An arginine stands in a loop at the edge of the site examined here, among other loop residues and short stretches of helix. It belongs to the target, a ResA-related thiol:disulfide oxidoreductase from Brachybacterium. Every structure and outcome below comes from a prediction model, and no binding has been measured.

Target sequence: MEIPPEVRAAPLEVRGTTYSGDDFDSAALRGAPLVINVWYASCPPCRVEAPALKAVHADYGPPGVEFVGVNTRDKAGPAAAFEETFGITYPSIPDPDGAVIASMDGSVSPNAVPTTLILDAEGRVAARITNAADQSTLESLLDAVLEEGA

Starting binder, a 72-residue miniprotein: DELEKDIRKLIKFIEHYLYAREDLEEKLEERARGNLSEKERKKIEKLIKFYRAILKELEEDIVETIEKIASQ

A model of the two together, with the target as the first chain:
């Protein structure tokens, strides 16, 4: 689902401590699009989409497009095993209590995992993908959002 | 409403456990058959390690959810 700029809601803030112990704040990343991937390791379609996310992150990632995961269930061990297995190198925030998801202003349902949000350079939700994302869809959406910021 | 939410959570954990266990069994059988290149063997070992990790987490989640339901 792609959202035209004129009807985008207010900027979304995503904040938390990543599995590595670093503080993450999406407000510090304004000026570039942000991909937010909501996932957990035992989720079969999360494994299906992981190659696409890896590829898009390799092609579009910082300094161009920022990436963060929000992991709804896993302790650090299973999350790290997933990341190592599928080659995911952007950080994730553990959210077992659902506080980060709840702060996303209804953009993500806890029962709709995986969900991928693309925020524009101003932090507004520009696109939402429910279920497994594919590489061509991610690329088309990111190209559109990047073109807006040019 | 809380009880219904916990029961739905338990059902999801059990479904994911069964899928992950089936996938693990498949990889263990692939390893046991042999005829794997070194690259293929390393990939299968990574997958086995991954499935064992998520099965352990799911077992903990299942037990915890059952205990929460039973306390209601």
């Amino acid at each position: 689902m792609e959202i035209p700029p004129e009807v985008r809601a207010a900027p979304l803030e995503v904040r938390g401590t990543t599995y590595s112990g670093d503080d993450f704040d999406s407000a510090a990343l304004r000026g570039a699009p942000l991909v937010i991937n909501v996932w957990y390791a035992s989720c079969p379609p999360c494994r299906v989409e992981a190659p696409a996310l890896k590829a898009v992150h390799a092609d579009y990632g910082p300094p161009g497009v920022e990436f963060v995961g929000v992991n709804t269930r896993d302790k650090a061990g299973p999350a790290a095993a997933f990341e190592e297995t599928f080659g995911i190198t952007y950080p994730s925030i553990p959210d077992p209590d659902g506080a980060v998801i709840a702060s996303m202003d209804g953009s993500v349902s806890p029962n709709a995992v995986p969900t991928t949000l693309i925020l524009d350079a101003e932090g507004r939700v520009a696109a939402r993908i429910t279920n497994a994302a594919d590489q061509s869809t991610l690329e088309s959406l990111l190209d559109a959002v990047l073109e807006e910021g040019a | 409403d809380e009880l219904e939410k916990d029961i739905r959570k338990l059902i999801k954990f059990i479904e994911h456990y069964l899928y992950a266990r089936e996938d693990l069994e498949e990889k263990l059988e692939e390893r046991a058959r042999g005829n794997l290149s070194e690259k293929e063997r390393k990939k299968i070992e990574k997958l086995i390690k991954f499935y064992r990790a998520i099965l352990k987490e799911l077992e903990e989640d299942i037990v915890e959810t059952i205990e929460k339901i039973a306390s209601q």

The model cannot place this binder with confidence. Each step mutates the incumbent, the best design so far, and is compared with it.

Step 1 pairs p.Lys12Arg in the binder's first helix with p.Asp61Arg in its second, and predicted affinity is lower. Neither design has a reliable pose, so contacts offer no explanation. The starting binder stays.

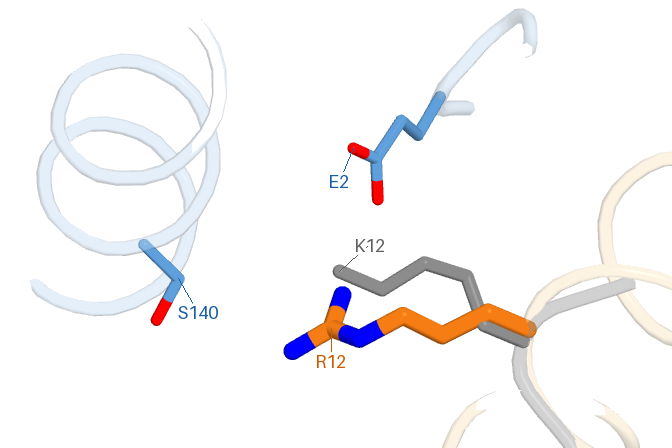
Here p.Lys12Arg is drawn with target Glu2 and Ser140, the old binder overlaid on the new pose, with the old side chain gray, the new orange and target residues blue. The close-ups each come from a single predicted structure, whose polar contacts are dashed; the text counts only contacts that most of the models share.

Step 2 introduces p.His16Glu in the first helix, and predicted affinity is much higher. A defined pose appears: the glutamate rests against target Tyr40 and Ser42, hydrogen-bonds to both and forms a salt bridge with target Arg73. A carboxylate suits this cluster of hydroxyl groups and positive charge, and probably anchors the binder. This design becomes the incumbent.

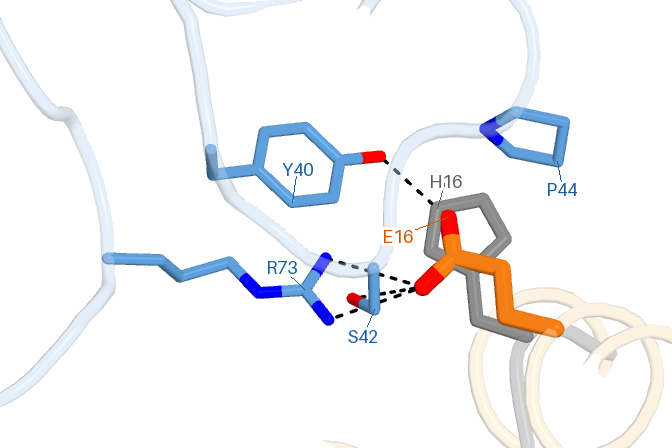
The p.His16Glu mutation with target Tyr40, Ser42, Pro44 and Arg73.

Step 3 makes p.Lys46His in the second helix, and the binder is less likely to bind, by the model. Both side chains only graze target Glu84 and Thr85, leaving the decline unexplained. Lysine stays.

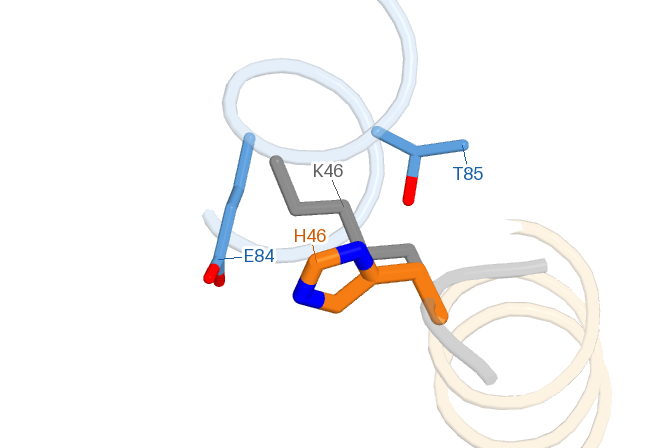
The p.Lys46His mutation with target Glu84 and Thr85.

With p.Phe50Leu, one turn along, step 4 gives higher predicted affinity. Leucine keeps the phenylalanine's contacts with target Ala81, Phe82, Thr85 and Phe86 but gives up Ala41 and Arg47. Binder Lys46 now lies against target Thr85 and makes a backbone hydrogen bond to it, suggesting that the smaller hydrophobic residue lets the helix settle closer. Leu50 is carried forward.

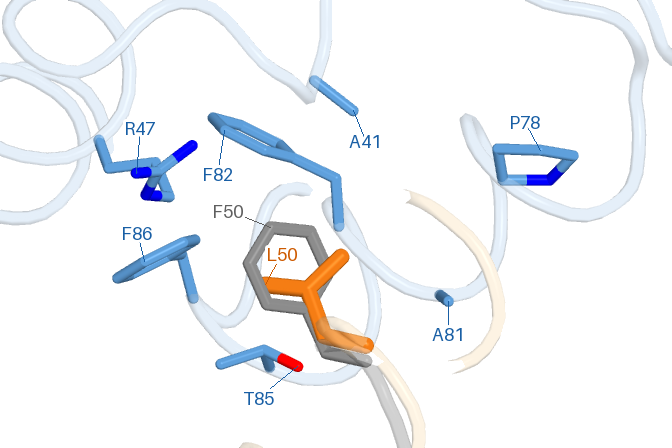
The p.Phe50Leu mutation with target Ala41, Arg47, Pro78, Ala81, Phe82, Thr85 and Phe86.

Step 5 combines p.Phe13Gln, p.Glu16Asp and p.Ile54Leu; predicted affinity is much lower, and the pose becomes uncertain. In the incumbent, Phe13 lies against target Arg73 and Ile54 against target Ala41 and Ser42. The shorter aspartate may fall short of Glu16's partners, but any of the mutations could be responsible. All are discarded.

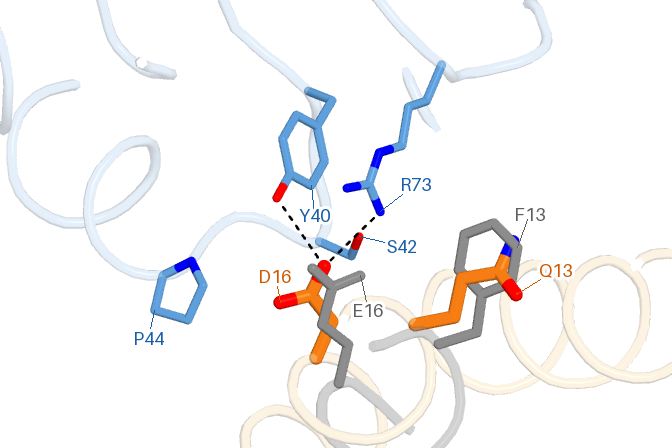
The p.Glu16Asp and p.Phe13Gln mutations with target Tyr40, Ser42, Pro44 and Arg73.

Step 6 brings p.Ile54Thr, p.Glu57Arg and p.Glu60Gln into the second helix, making binding far less likely, by the model. No reliable pose remains. Threonine offers less nonpolar surface to target Ala41 and Ser42. Arginine replaces a glutamate that touches target Asp74 and Pro78 and hydrogen-bonds to the Lys75 backbone, while Glu60 only brushes that lysine. The effects cannot be separated, and the incumbent stands.

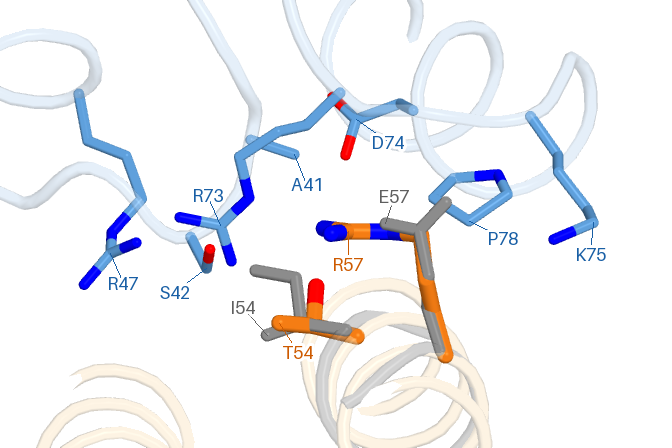
The p.Glu57Arg and p.Ile54Thr mutations, overlaid on the earlier pose, with target Ala41, Ser42, Arg47, Arg73, Asp74, Lys75 and Pro78.

In step 7, p.Glu16His restores the original residue, and predicted affinity is lower. Histidine now has a defined pose, touching target Tyr40, Ser42 and Pro44 and hydrogen-bonding to the Ser42 backbone. It lacks the Tyr40 hydrogen bond and the Arg73 salt bridge, which probably explains the decline. Glu16 stays.

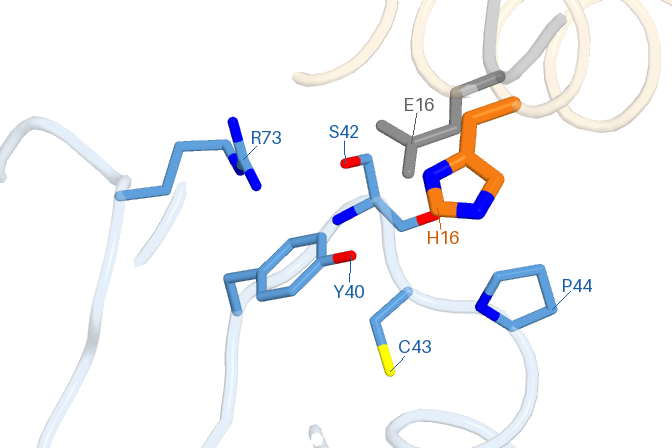
The p.Glu16His mutation with target Tyr40, Ser42, Cys43, Pro44 and Arg73.

Step 8 tries p.Leu50His, and by the model the binder is far less likely to bind. The model can no longer place it reliably. A polar imidazole is presumably a poor partner for the largely nonpolar patch around target Phe82 and Phe86, which leucine covers. Leu50 stays.

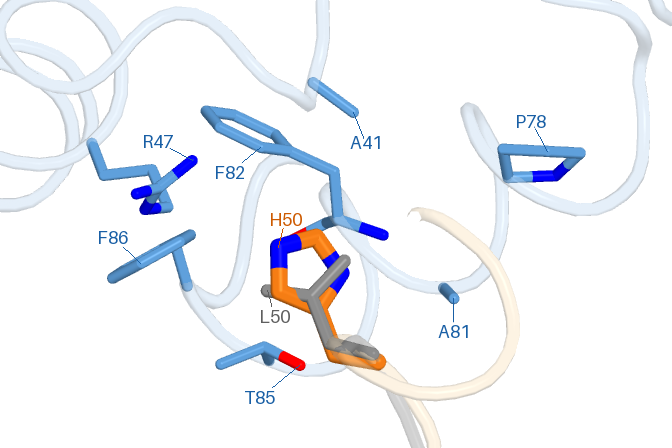
The p.Leu50His mutation, overlaid on the earlier pose, with target Ala41, Arg47, Pro78, Ala81, Phe82, Thr85 and Phe86.

For p.Glu57Leu, in step 9, predicted affinity is much lower. Leucine removes a negative charge close to target Asp74, but touches only Pro78 and cannot hydrogen-bond to the Lys75 backbone. Binder Lys46 also loses its backbone bond to target Thr85. Polar contact with the loop seems to matter more than relief from repulsion, and the mutation is dropped.

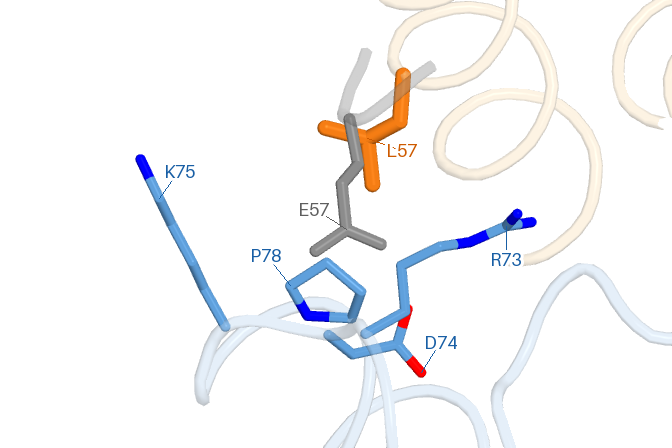
The p.Glu57Leu mutation with target Arg73, Asp74, Lys75 and Pro78.

Step 10 joins p.Phe13Val to p.Glu16Gln, and binding is far less likely, by the model. The pose is again uncertain. Valine offers target Arg73 no aromatic face, and neutral glutamine cannot form a salt bridge with it. Either loss could matter, and neither mutation is kept.

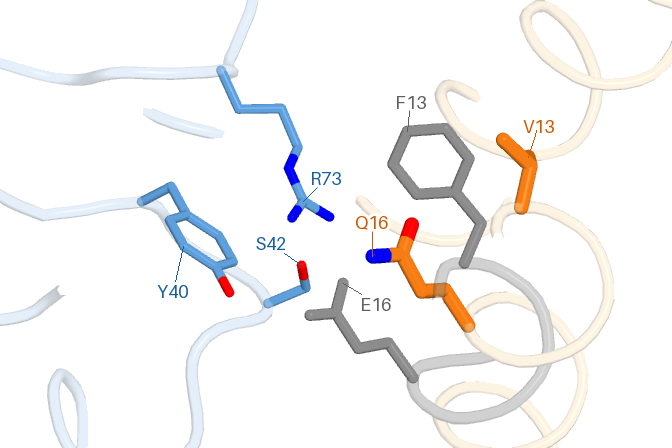
The p.Glu16Gln and p.Phe13Val mutations with target Tyr40, Ser42 and Arg73.

Step 11 joins p.Lys46Leu to p.Glu57Gln, and predicted affinity is higher. Leu46 keeps the backbone bond to target Thr85 and lies against both it and Glu84. Gln57 retains the Pro78 contact and the Lys75 backbone bond, and exchanges repulsion from target Asp74 for a hydrogen bond, since an amide can donate as well as accept. Both mutations enter the incumbent, their separate contributions unknown.

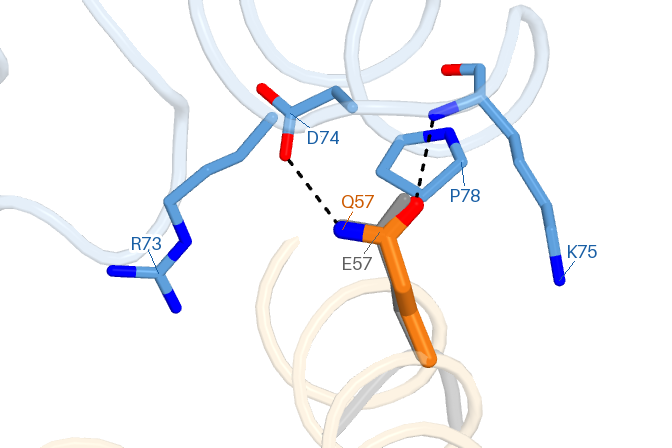
The p.Glu57Gln mutation with target Arg73, Asp74, Lys75 and Pro78.

In step 12, p.Asp61Met leaves predicted affinity about the same. Aspartate has no lasting target contact, whereas methionine reaches target Arg73. That gain may be offset elsewhere: binder Glu16 loses its hydrogen bond to target Tyr40, and binder Tyr51 its contact with target Arg47. Asp61 stays.

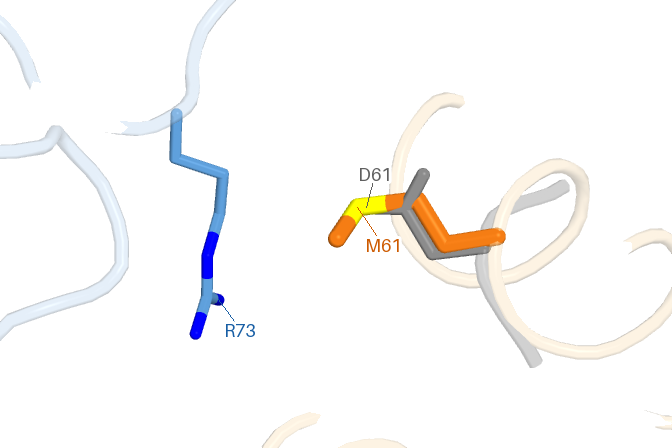
The p.Asp61Met mutation with target Arg73.

Step 13 makes p.Ala53Phe in the second helix, and predicted affinity is much lower. Alanine touches only target Pro78, while phenylalanine also meets Gly77 and Ala81. The added contacts do not explain the result, though the rigid ring may be too bulky against this target helix. The incumbent stands.

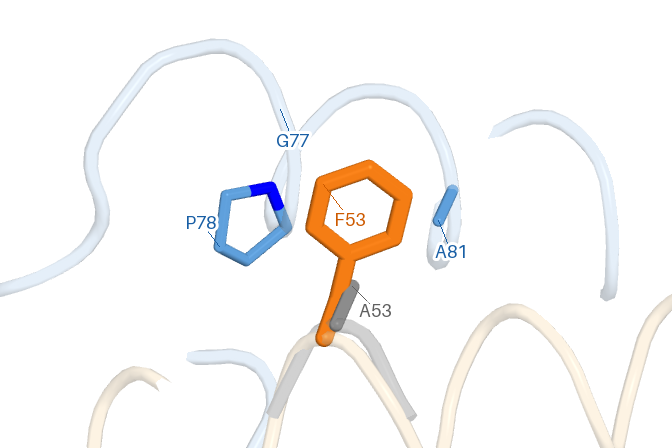
The p.Ala53Phe mutation with target Gly77, Pro78 and Ala81.

Step 14 combines p.Lys43Gln, p.Ala53Leu and p.Val63Ala, and the design is more likely to bind, by the model. Gln43 hydrogen-bonds to the target Thr85 backbone as lysine did, Leu53 still touches Pro78, and position 63 remains out of steady contact. Binder Lys12 no longer sits near the like charge of target Arg73, but that was also true with Phe53. Leucine may cover the proline better without crowding it, although no single cause is established. All three are carried forward.

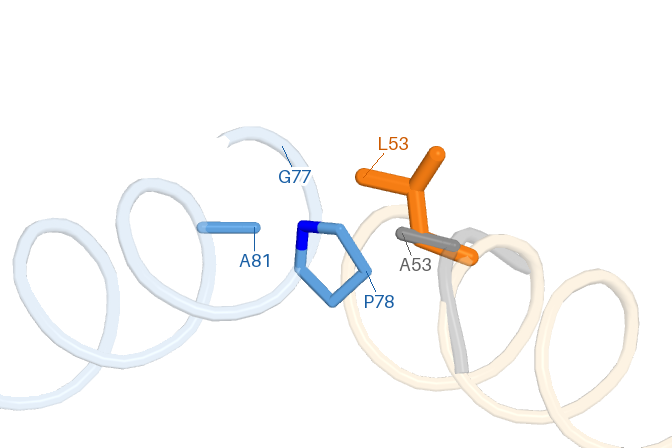
The p.Ala53Leu mutation with target Gly77, Pro78 and Ala81.

With p.Leu46Ile and p.Leu50Val, step 15 gives much lower predicted affinity and no dependable pose. The leucines together cover target Ala81, Phe82, Glu84 and Thr85. Their replacements branch at the beta carbon and favor helices less, and valine is also shorter, so fit or helix stability may suffer. Both leucines stay.

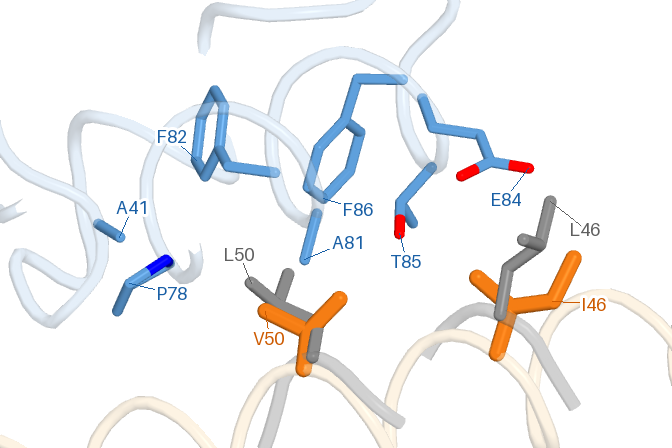
The p.Leu50Val and p.Leu46Ile mutations with target Ala41, Pro78, Ala81, Phe82, Glu84, Thr85 and Phe86.

Step 16 combines p.Leu18Ile, p.Glu25Ile and p.Leu47Glu, and predicted affinity is essentially unchanged. Positions 18 and 25, in the first helix, make no steady target contact before or after. Glu47 only skims target Thr85, where leucine rested against it, suggesting a peripheral contact. The incumbent stands.

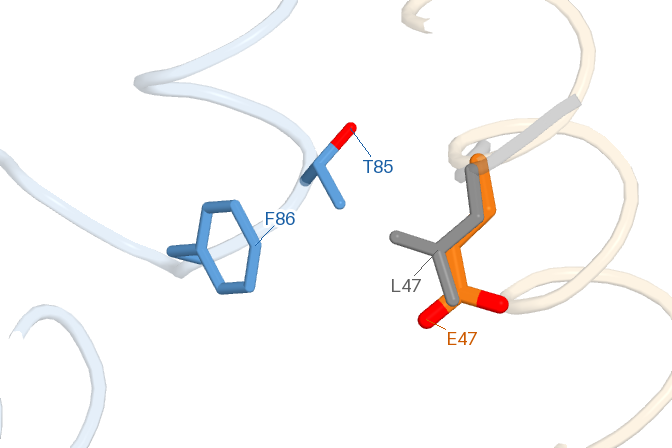
The p.Leu47Glu mutation with target Thr85 and Phe86.

The best design is therefore that of step 14, with a confidently modelled interface and much higher predicted affinity than the start. It carries p.His16Glu, p.Lys43Gln, p.Lys46Leu, p.Phe50Leu, p.Ala53Leu, p.Glu57Gln and p.Val63Ala.

Final sequence: DELEKDIRKLIKFIEEYLYAREDLEEKLEERARGNLSEKERKQIELLIKLYRLILKQLEEDIAETIEKIASQ

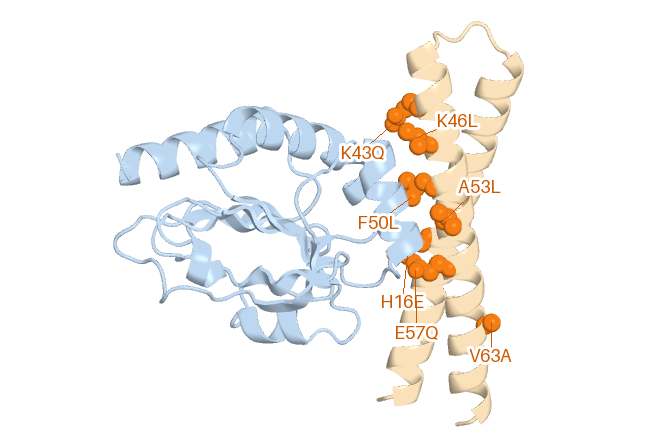
The final complex, with the target pale blue, the binder pale orange and side chains that differ from the start as orange spheres.

Against this target, the predictions favor glutamate at binder position 16, reaching target Tyr40, Ser42 and Arg73, and leucine at 50, on the nonpolar patch around target Phe82. They favor a polar side chain at 57 that can bond to the Lys75 backbone, with glutamine also suiting target Asp74. Leucines at 46 and 53, against target Thr85 and Pro78, have support only in combination with other mutations, as does keeping Phe13 and Ile54. Salt bridges from binder Asp23, Lys49 and Glu60 to target Arg47, Glu84 and Lys75, respectively, border the modelled interface but were not tested individually. The predictions disfavor histidine at 16, 46 or 50, leucine at 57, phenylalanine at 53, and beta-branched residues at 46 and 50 together.